# Nanobody mutants against ribosomal protein bS6m

The target was small ribosomal subunit protein bS6m, from Eutheria.

Target sequence: MPRYELALILKAMQRPETAAALKRTIEALMDRGAIVRDLENLGEKALPYRMSAHNQQHNRGGYFLVDFYAPTTTVESVVEHLSRDIDVIRGNIVKHPLTQELKECEGIVPVPPEEKLYSTKKRRK

Starting nanobody, numbered sequentially along the chain: QLQLVESGGGLVQAGGSMRLSCAASRNIMMYEMGWHRQAPGKQRELVAKIDIFEIDYADSVKGRFTISRDNTKNTVYLQMNSLKVEDTAVYYCAAEDIPDEEEYWGQGTQVTVSS

Predicted starting complex, target first:
């Protein structure tokens, strides 16, 4: 199964509400066949610009990264699910590059130039 | 329901190391997982906990114990280093469903640290 990273921005909320939103996202991934490797909480941050989601404007958001394996068909389904979640400001999924034979990783591993980006925001070329 | 089974306990000399495992019957990513211990004649106390937000330790074990999890194996670990006789206790794995606050407990595993 390919490996992906979900970059997730949630509404600035109290911890219980944030946990519930993350739980819905993780369950959506796993219900669709994903194996979640890691979840990283990057903290609440000011957004680079005022973002609109679900008829609300936001100046701050909680940033999270989810590292997972999934069938290729899962990615679009998850992005659509996230787009309907009122607590999600943005959800972007990037495919990780294939792991090469062990060597020190400095980010010099060749990455296909056409990495697919999957987002809750409609994407144009 | 979530079932938890601890393993890895036993007898170890002071200054030694031991690793406890807690196997869950299903995925634990959405749970707050924790290790508690109860020494003879004492109340059960939190040792370490891990969830999707943070890792936290009791002051008495900071720098000596490390909690971790492997979501692909539905397992939580407690690496215990520089063990002391006062660490002797029954160690329990616990899980709390985020945010529903339902708790689940394992049967416990004995850790005995000899001088």

All structures and outcomes here were predicted by computation, and none has been tested in an experiment.

## F53W

The first mutation replaced F53, in the nanobody's CDR2 loop, with tryptophan. The starting design could not be placed reliably on the target, so the phenylalanine had no dependable contacts.

Predicted affinity increased, and F53W became the running best. The nanobody now had a defined position, with W53 resting against R15, T18 and A19 on a target helix. The broader ring may have offered the extra surface this design needed to settle there.

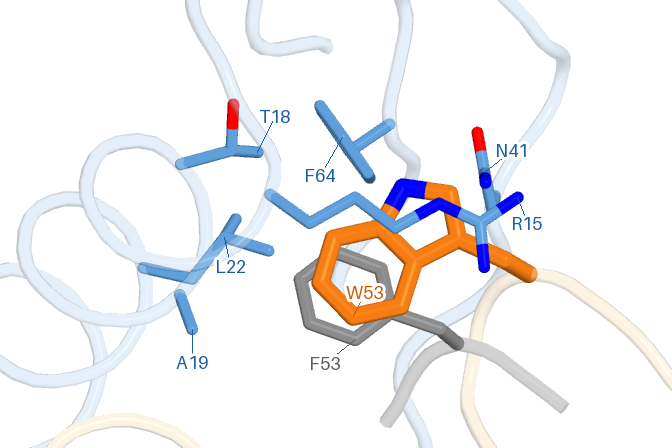
F53W, with the old side chain in gray, the new one in orange, and target residues including R15, T18 and A19 in blue. The close-ups each come from a single predicted structure, whose polar contacts are dashed; a bond that most other predictions lack is treated as absent in the text.

## W53L

Leucine took the place of W53, whose ring lay against target R15, T18 and A19.

This mutant scored far below the running best and had no convincing binding mode. Leucine is hydrophobic too, but its short, branched side chain probably could not cover the helix as a flat ring did. W53 stayed.

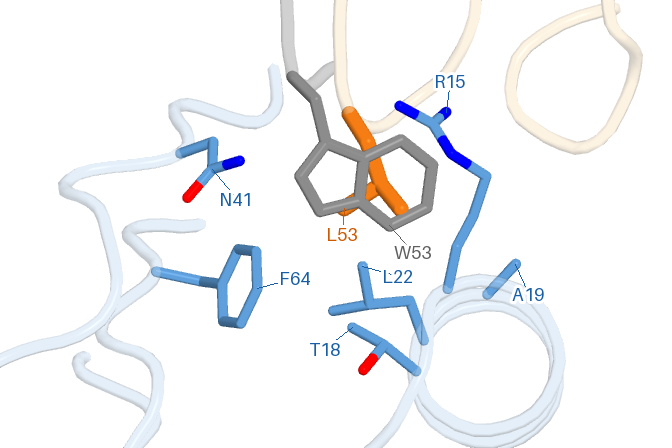
W53L, shown with target R15, T18, A19, L22, N41 and F64.

## I98E

In CDR3, I98 made a nonpolar contact with target A19. It was changed to glutamate.

The calculation disfavored the mutation, and the nanobody's placement became uncertain. A carboxylate is costly to strip of water, and an alanine methyl group offers little in return, which may explain the decline. The running best was unchanged.

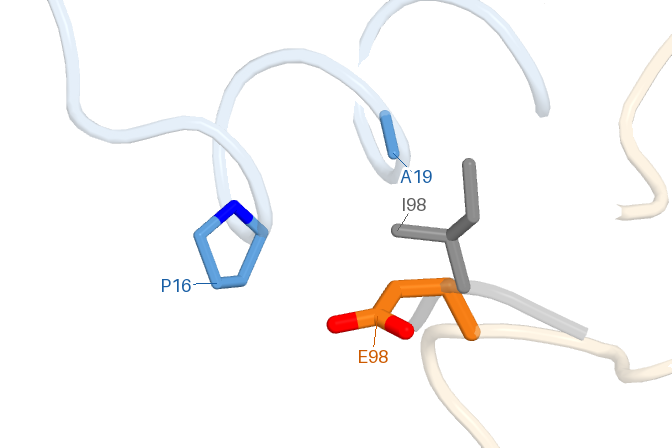
I98E beside target P16 and A19.

## W53Y

Tyrosine was substituted for W53, the nanobody residue covering target R15, T18 and A19.

Computed binding went down sharply, so tryptophan was retained. No reliable complex emerged. An aromatic ring alone was evidently not enough in this background; tyrosine's smaller face or its polar hydroxyl may have suited the site poorly.

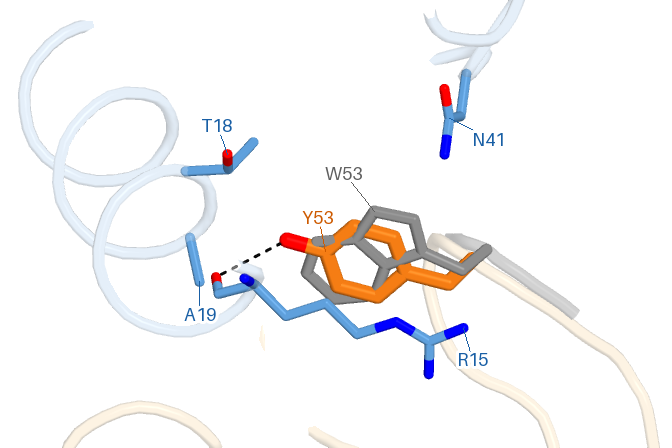
W53Y with target R15, T18, A19 and N41.

## E54G/I98L

This mutant changed two loops at once. E54 in CDR2, which formed a salt bridge with target R15, became glycine, while I98, which touched target A19, became leucine.

The pair was superior by the score, and both mutations joined W53 in the running best. G54 had no persistent contact, but L98 made a backbone hydrogen bond to target K23, and the neighboring P99 picked up target P16. A more flexible CDR2 or a better-seated CDR3 could have outweighed the lost salt bridge. Neither mutation was tried alone, so the credit cannot be divided.

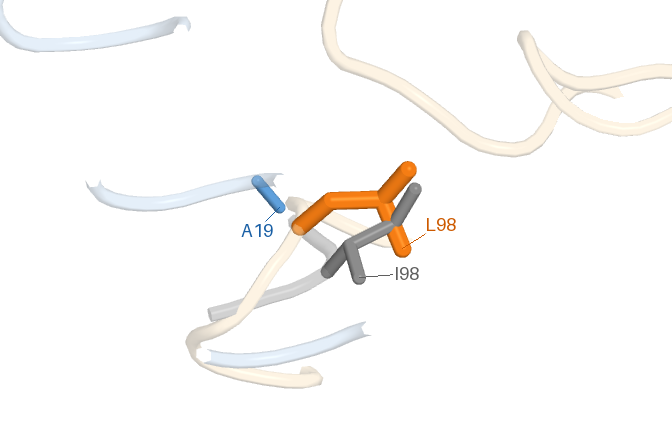
The I98L mutation next to target A19.

## P99Q

P99 in CDR3 sat against target P16, A19 and A20. Glutamine was tried in its place.

Predicted affinity was essentially unchanged, and the mutation was not carried forward. Q99 touched A20 and hydrogen-bonded to target K23. Elsewhere, nanobody M29 gained contact with target L39, while nanobody D100 lost its salt bridge to K23. The gains and losses may simply have canceled.

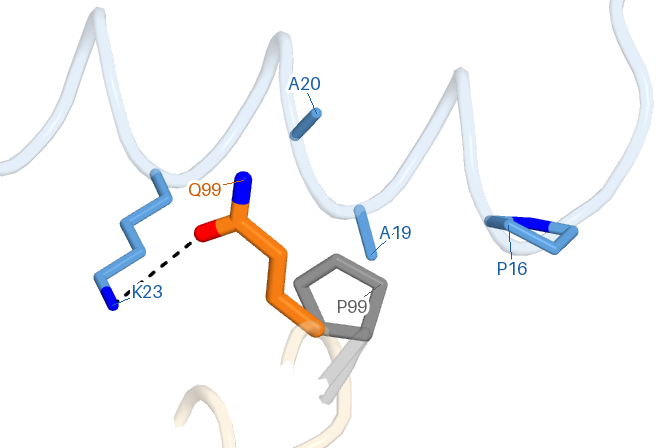
P99Q among target P16, A19, A20 and K23.

## P99L

The same proline, with its contacts to target P16, A19 and A20, was next changed to leucine.

The calculation favored this mutant, which became the running best. L99 lay along target A19, A20 and K23, although nanobody D97 and D100 both lost their salt bridges to K23. Nonpolar packing against the alanines and the lysine's hydrocarbon stem plausibly more than paid for that loss.

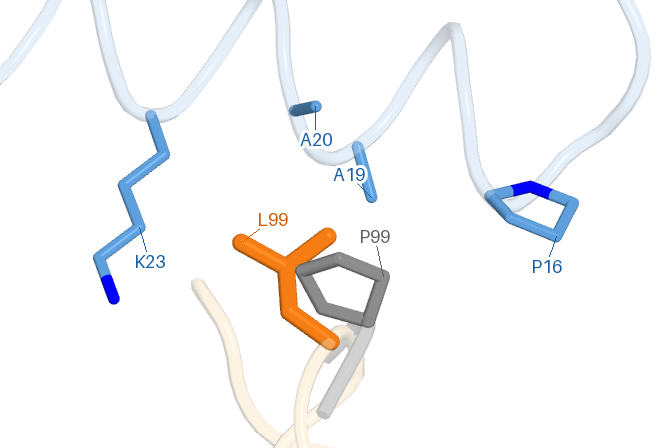
P99L with target P16, A19, A20 and K23.

## M29Y/W53Q

M29 in CDR1, nestled against target I26, V36, D38 and L39, became tyrosine. At the same time W53, now touching target R15 and T18, became glutamine.

The double mutant was far inferior by the score and was set aside. It had no well-defined position on the target. Losing the tryptophan could have been enough, given the earlier results at 53, so the effect of Y29 itself remained unknown.

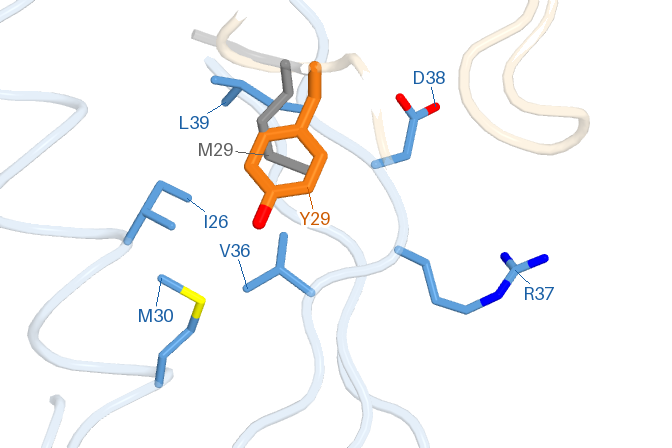
The M29Y mutation with target I26, M30, V36, R37, D38 and L39.

## M30W

The nanobody's M30, also in CDR1, leaned on target A19, L22 and I26. It was replaced with tryptophan.

Predicted affinity decreased steeply, and methionine was kept. W30 still reached I26, but its other partners were now K23 and the target's own M30, farther along the helix. The rigid ring was probably too bulky for the spot by A19 and L22 that a flexible methionine could occupy.

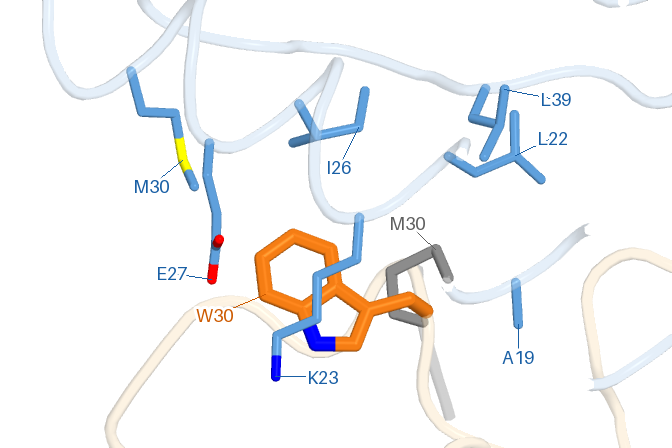
Nanobody M30W with target residues including A19, L22, K23, I26 and M30.

## N27T

N27 in CDR1 only grazed target V36. This mutant carried threonine there.

It scored about level with the running best and was not adopted. T27 made no lasting contact, and nanobody M29 lost touch with target D38. Position 27 appeared to lie at the rim of the interface, where this swap mattered little.

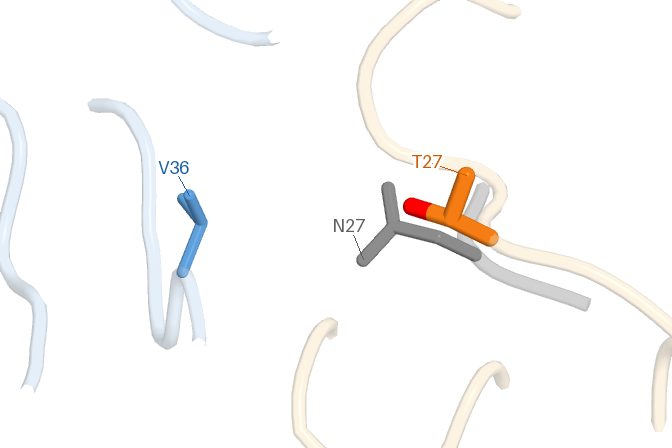
N27T near target V36.

## M29D

Aspartate replaced nanobody M29, which spanned target I26 on the helix and V36, D38 and L39 on a strand.

Computed binding went down by a wide margin, leaving the running best as it was. D29 touched D38 and L39 and hydrogen-bonded to the L39 backbone, but its negative charge sat close to that of D38. Nanobody M30 also lost contact with target I26. Repulsion and reduced hydrophobic packing likely cost more than the hydrogen bond returned.

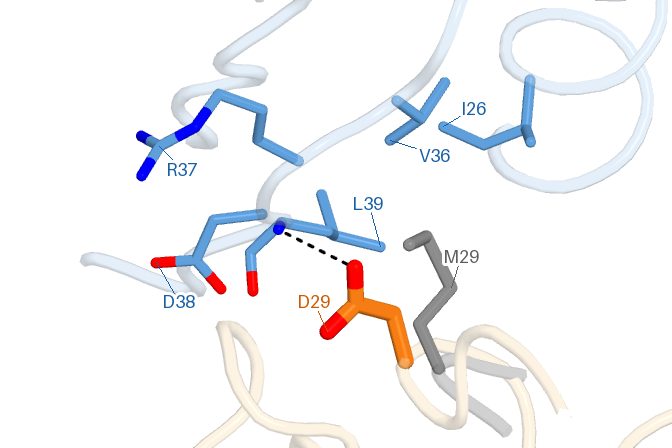
M29D with target I26, V36, R37, D38 and L39.

## I52F/W53L

Two CDR2 neighbors changed together. I52, which made a backbone hydrogen bond to target N41, became phenylalanine, and W53, which rested on target R15 and T18, became leucine.

The calculation strongly disfavored the pair, and neither mutation was kept. The nanobody could no longer be placed with confidence. W53L had already done badly alone, and a ring at the adjacent position apparently did not make up for it.

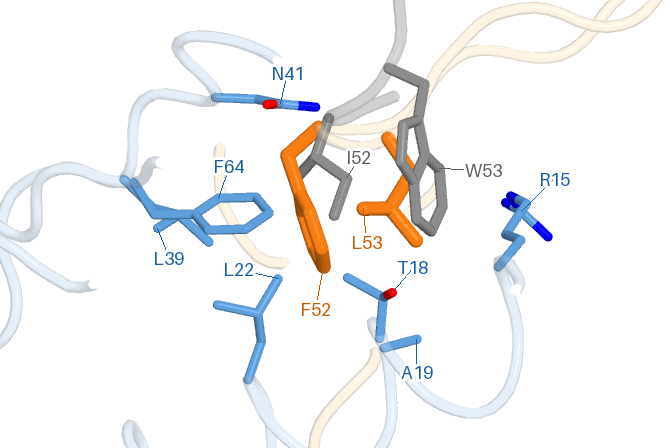
I52F/W53L with target residues including R15, T18, L39 and N41.

## L99V

L99, lying along target A19, A20 and K23, was shortened to valine.

This mutant scored above the running best and replaced it. V99 kept contact with A19 and K23, and nanobody D97 regained its salt bridge to K23. The smaller side chain may have preserved the useful packing while leaving room for the charges to pair.

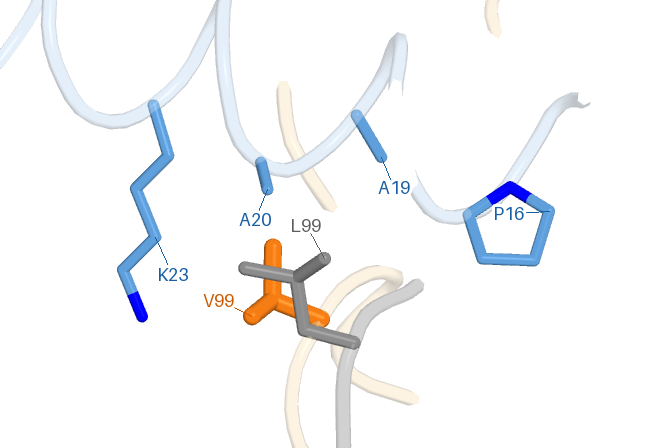
L99V beside target P16, A19, A20 and K23.

## D97L

D97, the CDR3 residue forming a salt bridge with target K23, was changed to leucine.

Predicted affinity decreased greatly, so aspartate stayed. L97 found no stable partner on the target. The value of this position seemed to lie in its negative charge, for which a hydrophobic side chain offered no substitute.

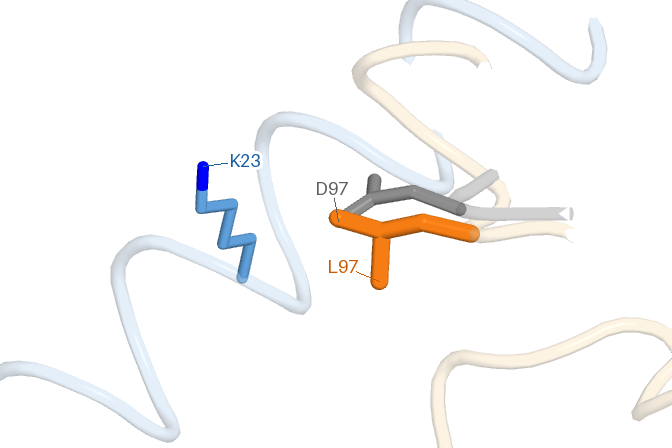
D97L and target K23.

## W53E

In the running best, W53 covered target R15, T18 and A19. Here it became glutamate.

The mutant was far inferior by the score and was dropped, with no trustworthy binding mode to inspect. Glutamate could in principle pair with R15, but that possibility apparently did not compensate for removing a broad, largely nonpolar ring.

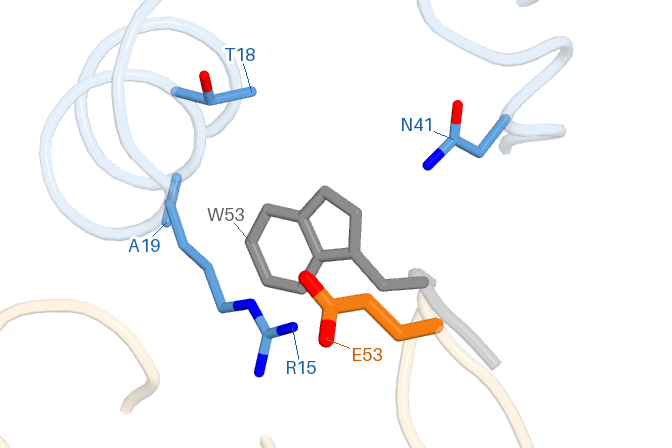
W53E with target R15, T18, A19 and N41.

## M30R

Arginine was introduced at nanobody M30, which by now touched target A19, L22, K23 and I26.

Computed binding went down heavily, and M30 was retained. The prediction gave no settled complex. A likely cause was the positive charge, which would have faced a mostly hydrophobic patch beside the equally positive K23.

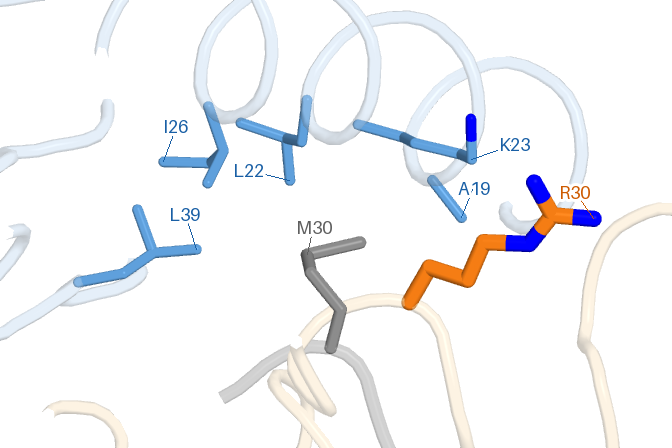
M30R among target A19, L22, K23, I26 and L39.

## D97K/V99Y

In CDR3, lysine replaced D97, the salt-bridge partner of target K23, and tyrosine replaced V99, which sat against target A19 and K23.

The pair scored far below the running best and was not kept. Neither new residue held a steady contact, and nanobody W53 lost target A19. The charge reversal removed the salt bridge, and tyrosine may have been too large for its site, but their separate effects could not be judged.

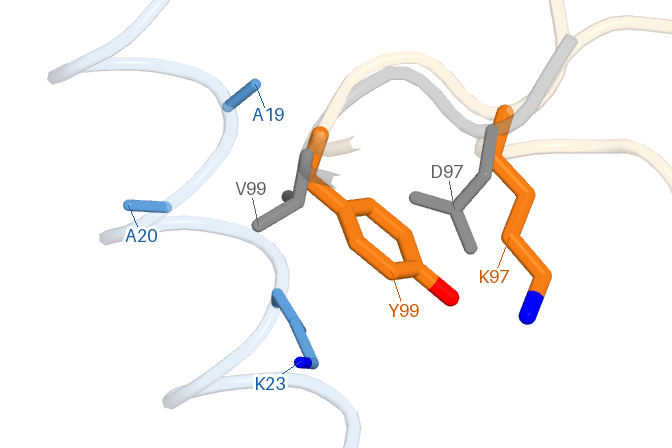
D97K/V99Y with target A19, A20 and K23.

## W53F

W53, still against target R15, T18 and A19, was returned to the phenylalanine of the starting design.

Predicted affinity hardly moved, and the running best kept tryptophan. F53 touched the same target residues. The contacts do not explain why tryptophan had been favored earlier and made no clear difference now. Perhaps the intervening mutations held the nanobody well enough for the smaller ring to suffice.

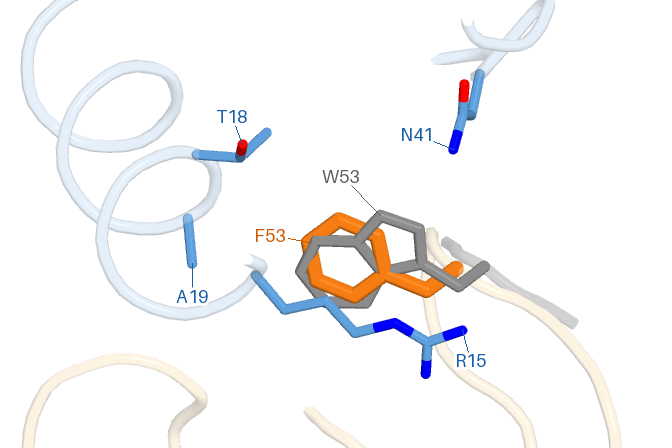
W53F with target R15, T18, A19 and N41.

## F53W/E54G/I98L/P99V

The overall best design carried F53W/E54G/I98L/P99V. It scored far above the start and had a confidently predicted interface.

Its sequence: QLQLVESGGGLVQAGGSMRLSCAASRNIMMYEMGWHRQAPGKQRELVAKIDIWGIDYADSVKGRFTISRDNTKNTVYLQMNSLKVEDTAVYYCAAEDLVDEEEYWGQGTQVTVSS

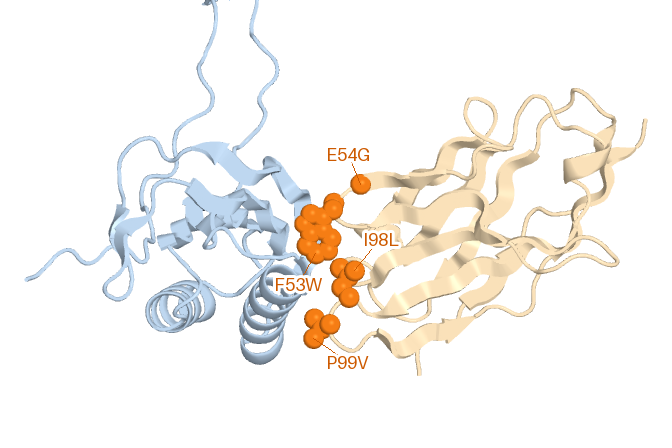
The whole final complex, with the target in pale blue, the nanobody in pale orange and the side chains that differ from the start as orange spheres.

## What the predictions favor against bS6m

Much of the modelled interface lay along the target helix from R15 to I26. The predictions favor a flat, largely nonpolar ring at nanobody position 53, over target R15, T18 and A19. Tryptophan was the most dependable choice, though phenylalanine matched it once the other mutations were present. In CDR1, they favor flexible hydrophobic side chains, with M30 against the helix and M29 reaching from target I26 to the strand at V36, D38 and L39.

In CDR3, the preferred combination was aspartate at 97, paired with target K23, and a compact hydrophobic residue at 99, where valine ranked above leucine and leucine above proline. G54 and L98 were favored as a pair, although neither was among the final interface contacts. Along the target strand, nanobody I52 touched L39 and made a backbone hydrogen bond to N41. From the framework, N71 hydrogen-bonded to target D38 and T72 rested on target R37. Positions 52, 71 and 72 were never varied alone, so their preferences remain open.

The predictions argue against leucine, tyrosine or glutamate at 53, tryptophan or arginine at 30, and glutamate at 98. They also disfavor placing an acid at 29, next to target D38, or giving up the acid at 97, next to target K23.